# Reshaping a minibinder against PqqD, one trial at a time

Let's begin with the surface our binder covers: a stretch of beta strand, the loops around it and a neighboring pair of helices. It belongs to PqqD from Actinomadura, a peptide chaperone in pyrroloquinoline quinone biosynthesis.

Here is the target: MGDHPGRPGQGAGRAGLQVRRAVVAAGRGRARLRAEVNAAEWRPRIRRGIVLRWDGVRESDILLMPERVVVLNPQAGQILRLCDGTRTAADISTILAERFPNAPVATEVPTFLRRIQDQGWFA

And here is the 63-residue starting minibinder: EKKKFDIEVVFDLSDKKDEIKKIKNKEDIKKFLEKVKKELEKQGIDPEELLEILEEYLLSLLS

A model of the two together, with the target as the first chain:
């Protein structure tokens, strides 16, 4: 059963957050929880008042919000369709890895989610 | 430049922030929405859903 020579587990083999290893001792202070929440406990949800829709003219997903319209490429659209508060960021990364096996999902999904959070588009 | 997870802003009302601050009642909202509708139509964007979302937002500012 040892089919993984080189034991990728020594480095964060899933390209996970390095911060997770530093704070993982199970639910420490709030700053450490925030780092873990970004990957293992955070369940992003699109803020009420922002609508995700398919736009048949552009053949793409779009976000409709009060002051702007934002077009999403297919990968971004699939992430945001999963952001309904029921899935952790890690769950979302797992789903996206199945859909885009050649993409660096482990780094790209958390980075994208953080950008959307910084925009204030998550609840 | 190739981005894996990308967003692009295609319509933005940031140049109308001063007009939004002047909105004090539902009639101001209606007038403002008509301006936005014309701008969206000029850019080829279907205005219907955005105007509904914007109206809800503007109404929330009045309360």
């Amino acid at each position: 059963m040892g089919d993984h020579p080189g034991r990728p587990g020594q480095g964060a083999g899933r390209a996970g957050l390095q911060v997770r290893r530093a704070v993982v001792a199970a639910g420490r202070g709030r700053a450490r929880l925030r780092a873990e929440v970004n990957a293992a406990e955070w369940r992003p949800r699109i803020r009420r008042g922002i609508v995700l829709r398919w736009d048949g003219v552009r053949e793409s997903d779009i976000l409709l919000m009060p002051e702007r319209v934002v077009v999403l490429n297919p990968q971004a659209g699939q992430i945001l369709r999963l952001c309904d508060g029921t899935r952790t960021a890690a769950d979302i990364s797992t789903i996206l890895a199945e859909r885009f096996p050649n993409a660096p999902v482990a780094t790209e999904v958390p980075t994208f989610l953080r950008r959307i959070q910084d925009q204030g588009w998550f609840a | 430049e190739k981005k894996k997870f990308d967003i692009e802003v295609v319509f933005d009302l940031s140049d109308k922030k001063d007009e939004i601050k002047k909105i004090k009642n539902k009639e101001d909202i209606k007038k403002f929405l008509e301006k936005v509708k014309k701008e969206l139509e000029k850019q080829g964007i279907d205005p219907e859903e955005l105007l509904e979302i914007l109206e809800e937002y503007l109404l929330s500012l009045l309360s």

Every structure and binding effect we'll discuss is computed, not measured. Each trial modifies the best design so far, which I'll call the parent sequence. At the outset, that is a binder the prediction cannot place reliably on the target.

## Phe11Thr

Now, when it comes to Phe11Thr, predicted binding gets worse. The binder's strand trades an aromatic ring for a small polar side chain. Neither version docks convincingly, so we have no contacts to explain the drop.

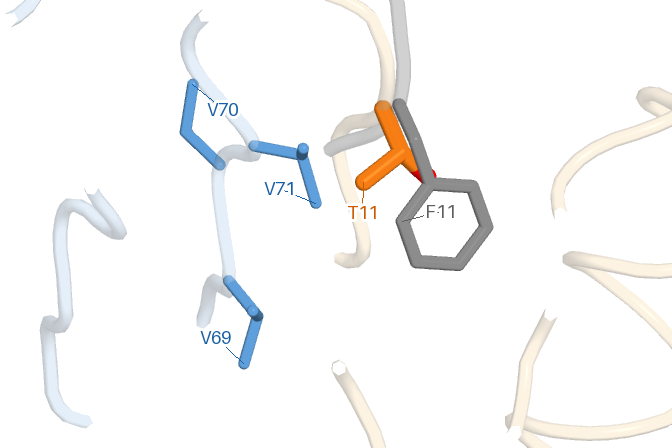
Phe11Thr near target Val69, Val70 and Val71, with the old binder overlaid on the new pose (old side chain gray, new orange, target blue). Throughout, dashed lines are the polar contacts of just the one model drawn; the text follows the consensus of the predictions, so the two can differ.

## Phe5Pro

Phe5Pro, compared with the parent sequence, is predicted to enhance affinity. A definite pose appears, with this loop proline nestled against the target's helical residues Gln75, Ala76, Ile79, Glu108 and Phe112. Its compact ring probably fits there while stiffening the loop. We carry it forward.

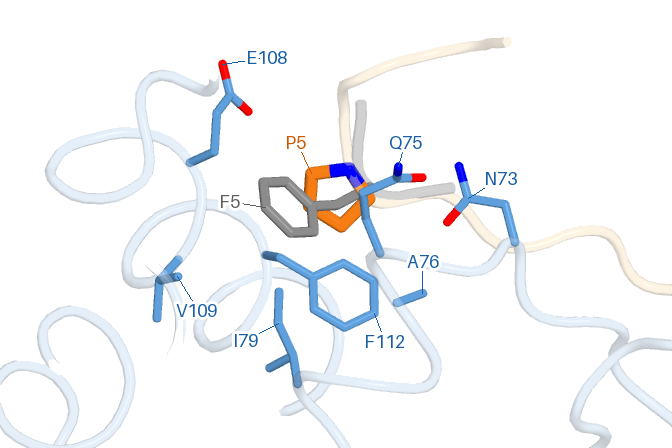
Phe5Pro among target Gln75, Ala76, Ile79, Glu108 and Phe112.

## Asp6Gly/Asp12Asn

In silico, the Asp6Gly/Asp12Asn variant's affinity declines sharply, and the pose becomes uncertain. In the parent, loop residue Asp6 hydrogen-bonds through its backbone to target Asn73 and forms a salt bridge with Arg115. Asp12, on the strand, only grazes target Glu67 and Arg68. Two negative charges go at once, so we can't assign blame.

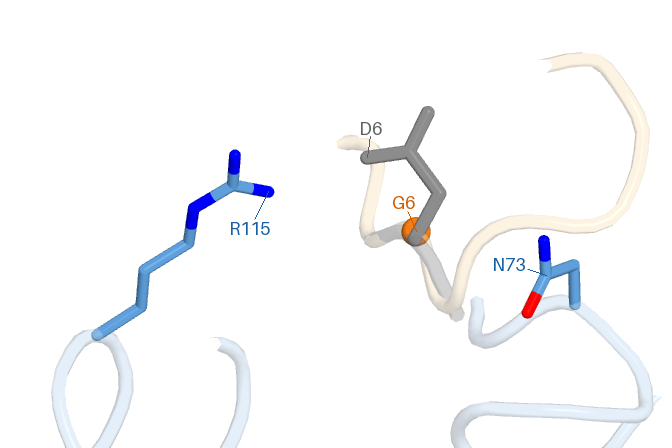
Asp6Gly beside target Asn73 and Arg115.

## Pro5Gln

Benchmarked against the parent sequence, Pro5Gln ranks far lower for predicted binding. The pose that seated proline against the target's helices is no longer dependable. A flexible, polar glutamine presumably supplies neither the compact nonpolar surface nor the backbone restraint.

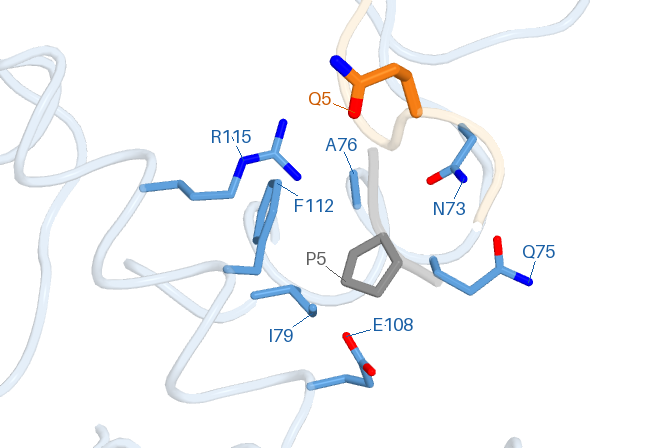
Pro5Gln overlaid on the parent's pose, near target Gln75, Ile79 and Phe112.

## Pro5Tyr/Ile53Met

For the binder in complex, Pro5Tyr/Ile53Met is predicted to reduce affinity. Tyrosine keeps most of proline's partners and adds a backbone-mediated hydrogen bond to target Arg115, but loses Ala76. In the binder's third helix, methionine keeps target Val51, Leu64 and Met65 but loses Pro66. Either loss could matter.

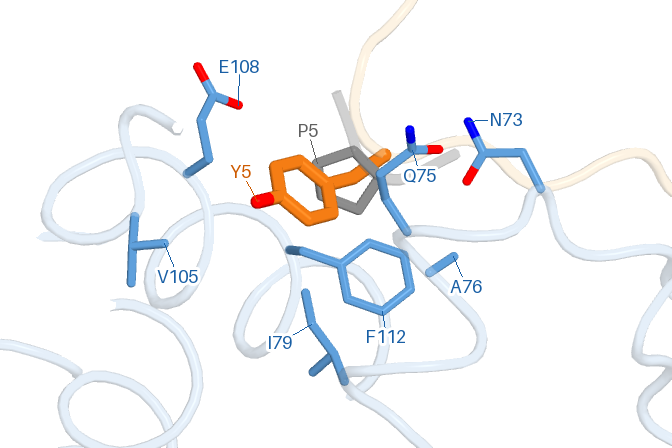
Pro5Tyr near target Gln75, Ala76, Ile79 and Phe112.

## Lys3Ile

With Lys3Ile, predicted binding stays about where it was. This loop lysine only brushes target Gln75, and isoleucine brushes Gln75 and Val105. There seems to be little here for a hydrophobic group to bury against, and we keep lysine.

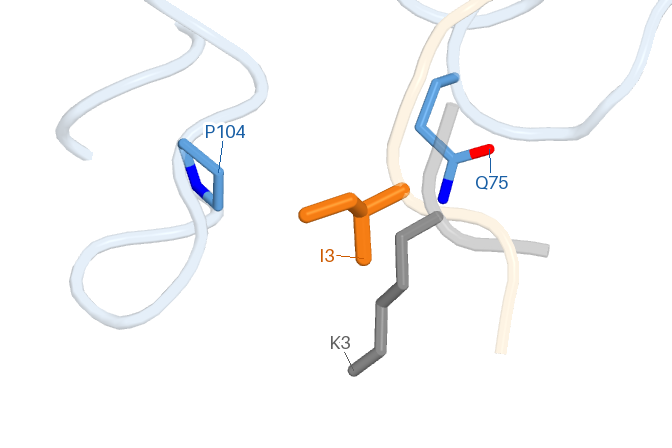
Lys3Ile near target Gln75 and Pro104, with the old binder overlaid on the new pose.

## Val9Phe

Val9Phe is predicted to reduce affinity greatly. In the parent, this strand valine rests against target Arg68; with phenylalanine, no reliable pose emerges. The ring may simply be too bulky where the two strands meet.

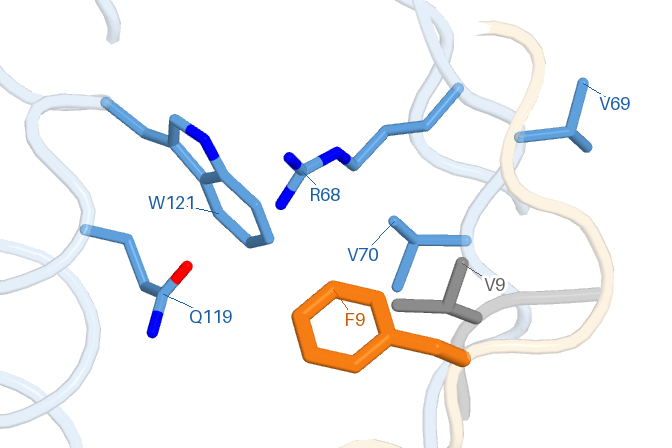
Val9Phe near target Arg68, Val70 and Trp121.

## Val10Glu/Phe11Asp

In silico, affinity declines for Val10Glu/Phe11Asp. Both original strand residues lie against target Val69 and hydrogen-bond to it, backbone to backbone. Glu10 keeps its bond and gains a salt bridge to target Arg58, but Asp11 loses its bond and makes only glancing contact. Binder Lys17 also ends up near the like-charged target Arg68. The new salt bridge apparently cannot offset all this.

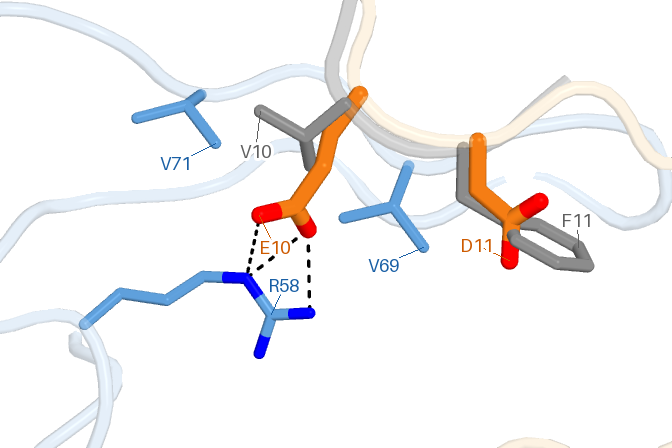
Val10Glu/Phe11Asp beside target Arg58, Val69 and Val71.

## Tyr57Ser

Against the parent sequence, Tyr57Ser ranks about equally for predicted binding. From the third helix, either side chain touches target Pro66, which suggests the large ring is dispensable in this parent. Tyrosine stays.

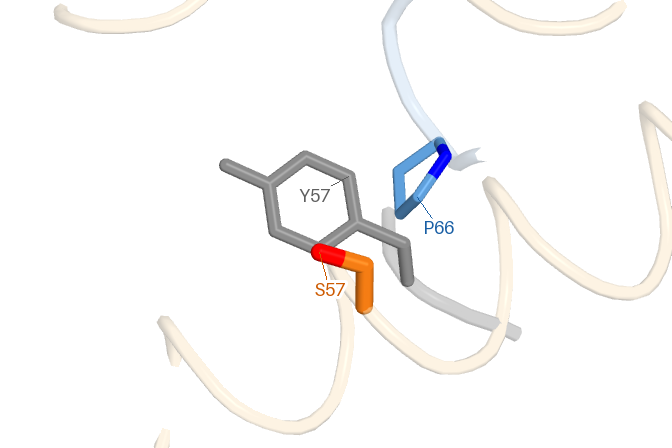
Tyr57Ser beside target Pro66.

## Ile7His/Val10Tyr

Ile7His/Val10Tyr is predicted to be a strongly affinity-reducing change, leaving no trustworthy pose. In the parent's strand, Ile7 sits in a hydrophobic cluster of target Val70, Leu72, Phe112, Ile116 and Trp121, while Val10 lies against Val69 and Val71. Histidine may be too polar, or tyrosine too large; this trial can't separate them.

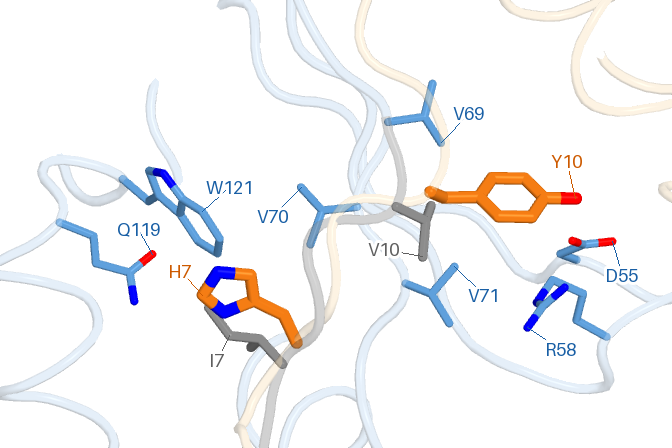
Ile7His/Val10Tyr near target Arg58, Val69, Val70, Val71 and Trp121.

## Phe11Leu

When it comes to Phe11Leu, predicted binding gets much worse. The strand's phenylalanine leans on target Val69 and pairs with its backbone, whereas the leucine variant finds no settled pose. Hydrophobicity alone seems insufficient, though the contacts don't explain why the aspartate-bearing variant held a pose and this one doesn't.

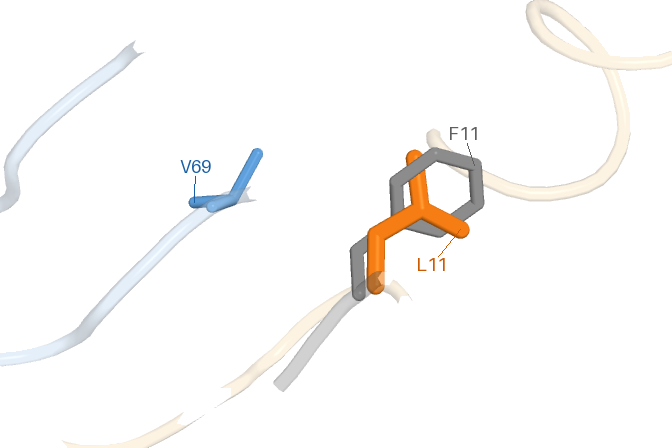
Phe11Leu overlaid on the parent's pose, beside target Val69.

## Val10Leu/Leu50Phe

Val10Leu/Leu50Phe is predicted to enhance affinity. On the strand, Leu10 keeps the backbone bond and side-chain contact with target Val69, and exchanges Val71 for Arg58. In the third helix, Leu50 rested only on Val69, but Phe50 spreads across target Pro66, Glu67, Arg68 and Val69. Binder Tyr57 also gains a hydrogen bond to Glu67, although Pro5 slips off Gln75 and Ala76. Broader coverage plausibly helps, but the credit belongs to the pair, and both go forward.

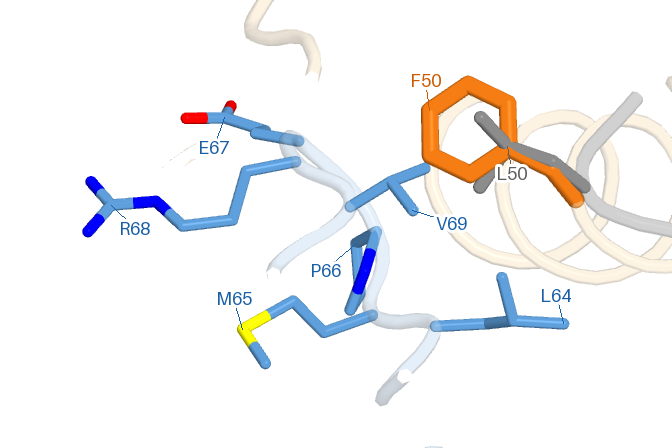
Leu50Phe beside target Pro66, Glu67, Arg68 and Val69.

## Ile53Met

In silico, affinity declines with Ile53Met alone. From the third helix, isoleucine meets target Val51, Leu64, Met65 and Pro66; methionine keeps only Leu64 and Met65. Binder Tyr57 loses target Pro66 and Glu67, and Phe11 no longer leans on Val69. The branched side chain probably seats the helix better, consistent with the earlier double substitution.

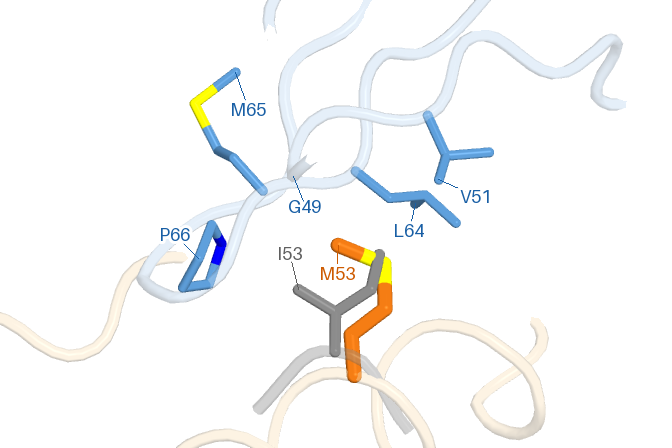
Ile53Met among target Val51, Leu64, Met65 and Pro66.

## Glu56Lys

Benchmarked against the parent sequence, Glu56Lys ranks about equally for predicted binding. Neither residue at this third-helix position makes lasting contact with the target, which is probably why reversing the charge matters so little. We keep glutamate.

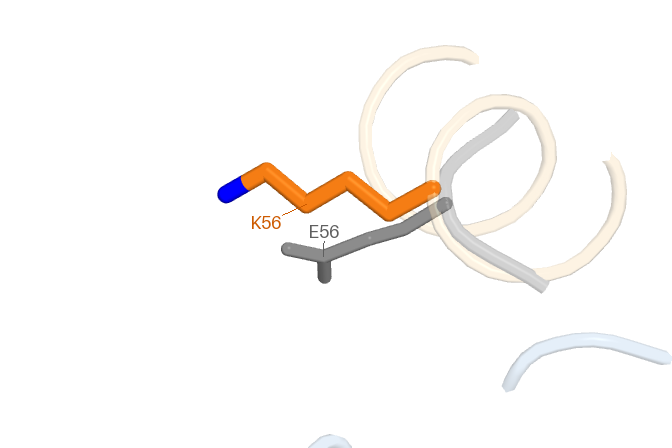
Glu56Lys, with no target residue close enough to draw.

## Asp6Gly

On its own, Asp6Gly is predicted to be an affinity-enhancing change. The loop gives up its salt bridge to target Arg115 and its contact with Phe112, but strengthens its backbone hydrogen bonding with Asn73. Binder Pro5 regains target Gln75 and Ala76, and Lys4 regains Glu108. Glycine may let the loop settle closer, and we carry it forward.

Remember that it fared badly alongside Asp12Asn. That casts suspicion on Asp12Asn, but the parent sequence has changed since, so we can't be sure.

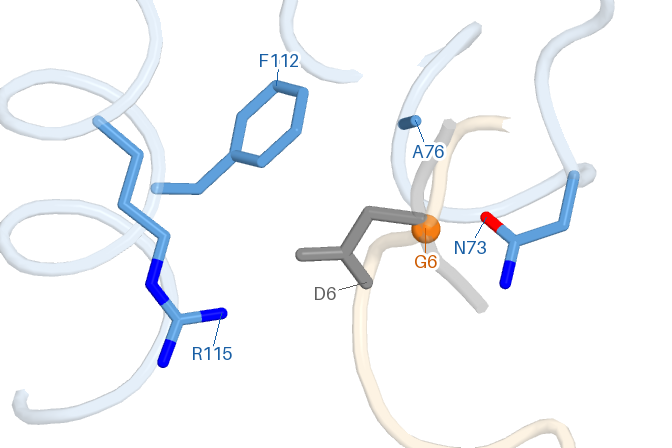
Asp6Gly near target Asn73, Ala76, Phe112 and Arg115.

## Gly44Lys

Now, with Gly44Lys, predicted binding gets better. In the loop after the binder's second helix, both residues make a backbone hydrogen bond to target Arg58, so the contacts don't explain the gain. Lysine joins the parent sequence.

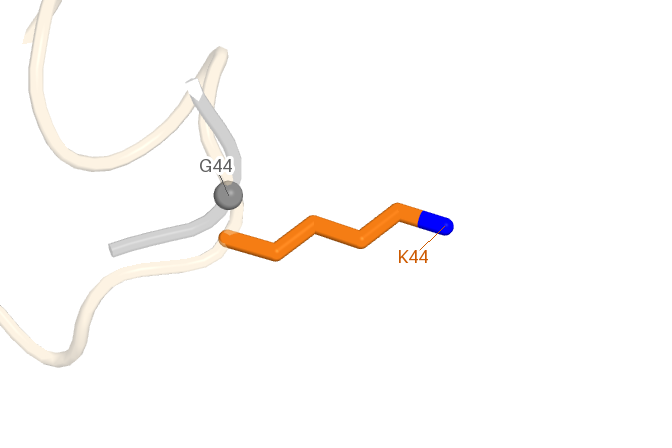
Gly44Lys, with no target residue close enough to draw.

## Lys4Glu

Lys4Glu is predicted to roughly preserve affinity. This loop position loses its contact with target Glu108 but keeps its backbone hydrogen bond to Asn73. The backbone seems to matter more than the charge, and lysine stays.

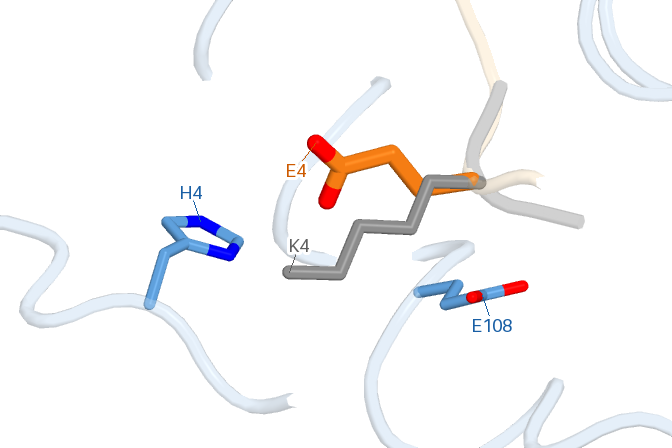
Lys4Glu near target His4 and Glu108.

## Ile7Met

In silico, the Ile7Met variant's affinity is on par with the parent sequence. The strand's isoleucine now touches target Leu72, Phe112 and Trp121, while methionine reaches Val70, Ile116 and Trp121. The cluster appears to accept either nonpolar shape, and we keep isoleucine.

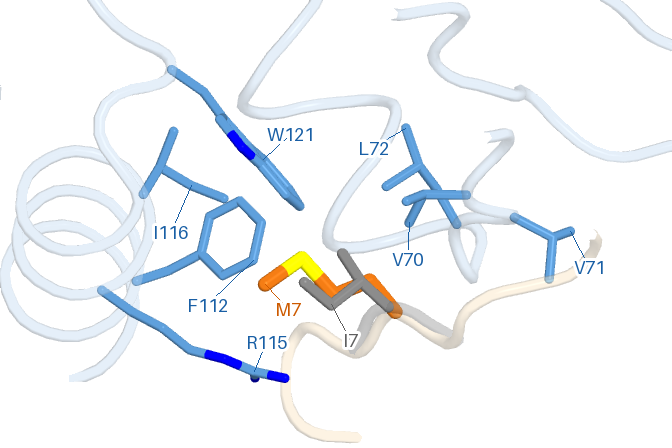
Ile7Met among target Val70, Leu72, Phe112, Ile116 and Trp121.

## What this target wants

Our best design carries Phe5Pro/Asp6Gly/Val10Leu/Gly44Lys/Leu50Phe. It has a confidently modelled interface and far better predicted binding than the start.

Here is its sequence: EKKKPGIEVLFDLSDKKDEIKKIKNKEDIKKFLEKVKKELEKQKIDPEEFLEILEEYLLSLLS

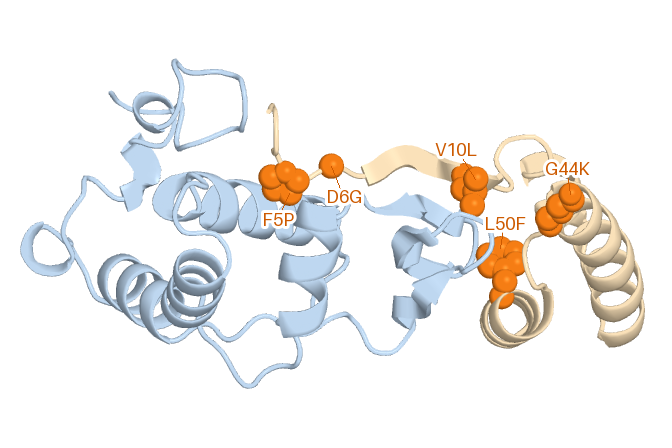
The final complex, with the target pale blue, the binder pale orange and the side chains that differ from the start as orange spheres.

The predictions favor a binder strand that pairs with the target's backbone, with Glu8 meeting target Val71, Leu10 and Phe11 meeting Val69, and Leu13 just beyond meeting Glu67. Along that strand, they favor isoleucine or methionine at 7 for the cluster around target Trp121, a compact valine at 9 and phenylalanine at 11. Leading into it, they favor Pro5 against the target's helices and Gly6 beside target Asn73.

The binder's third helix supplies the other main patch, with branched Ile53 against target Val51 and Leu64 through Pro66, and aromatic Phe50, tested only together with Leu10, across Pro66 through Val69. Binder Glu49 adds a salt bridge to target Arg53. Lysine is preferred at binder position 44 for unclear reasons, while positions 3, 4, 56 and 57 tolerate the substitutions tried.

What should we avoid? The predictions argue against glutamine at 5, a bulky ring at 9, giving up Phe11 and methionine at 53. Histidine at 7 and asparagine at 12 also deserve caution, though neither was tested alone.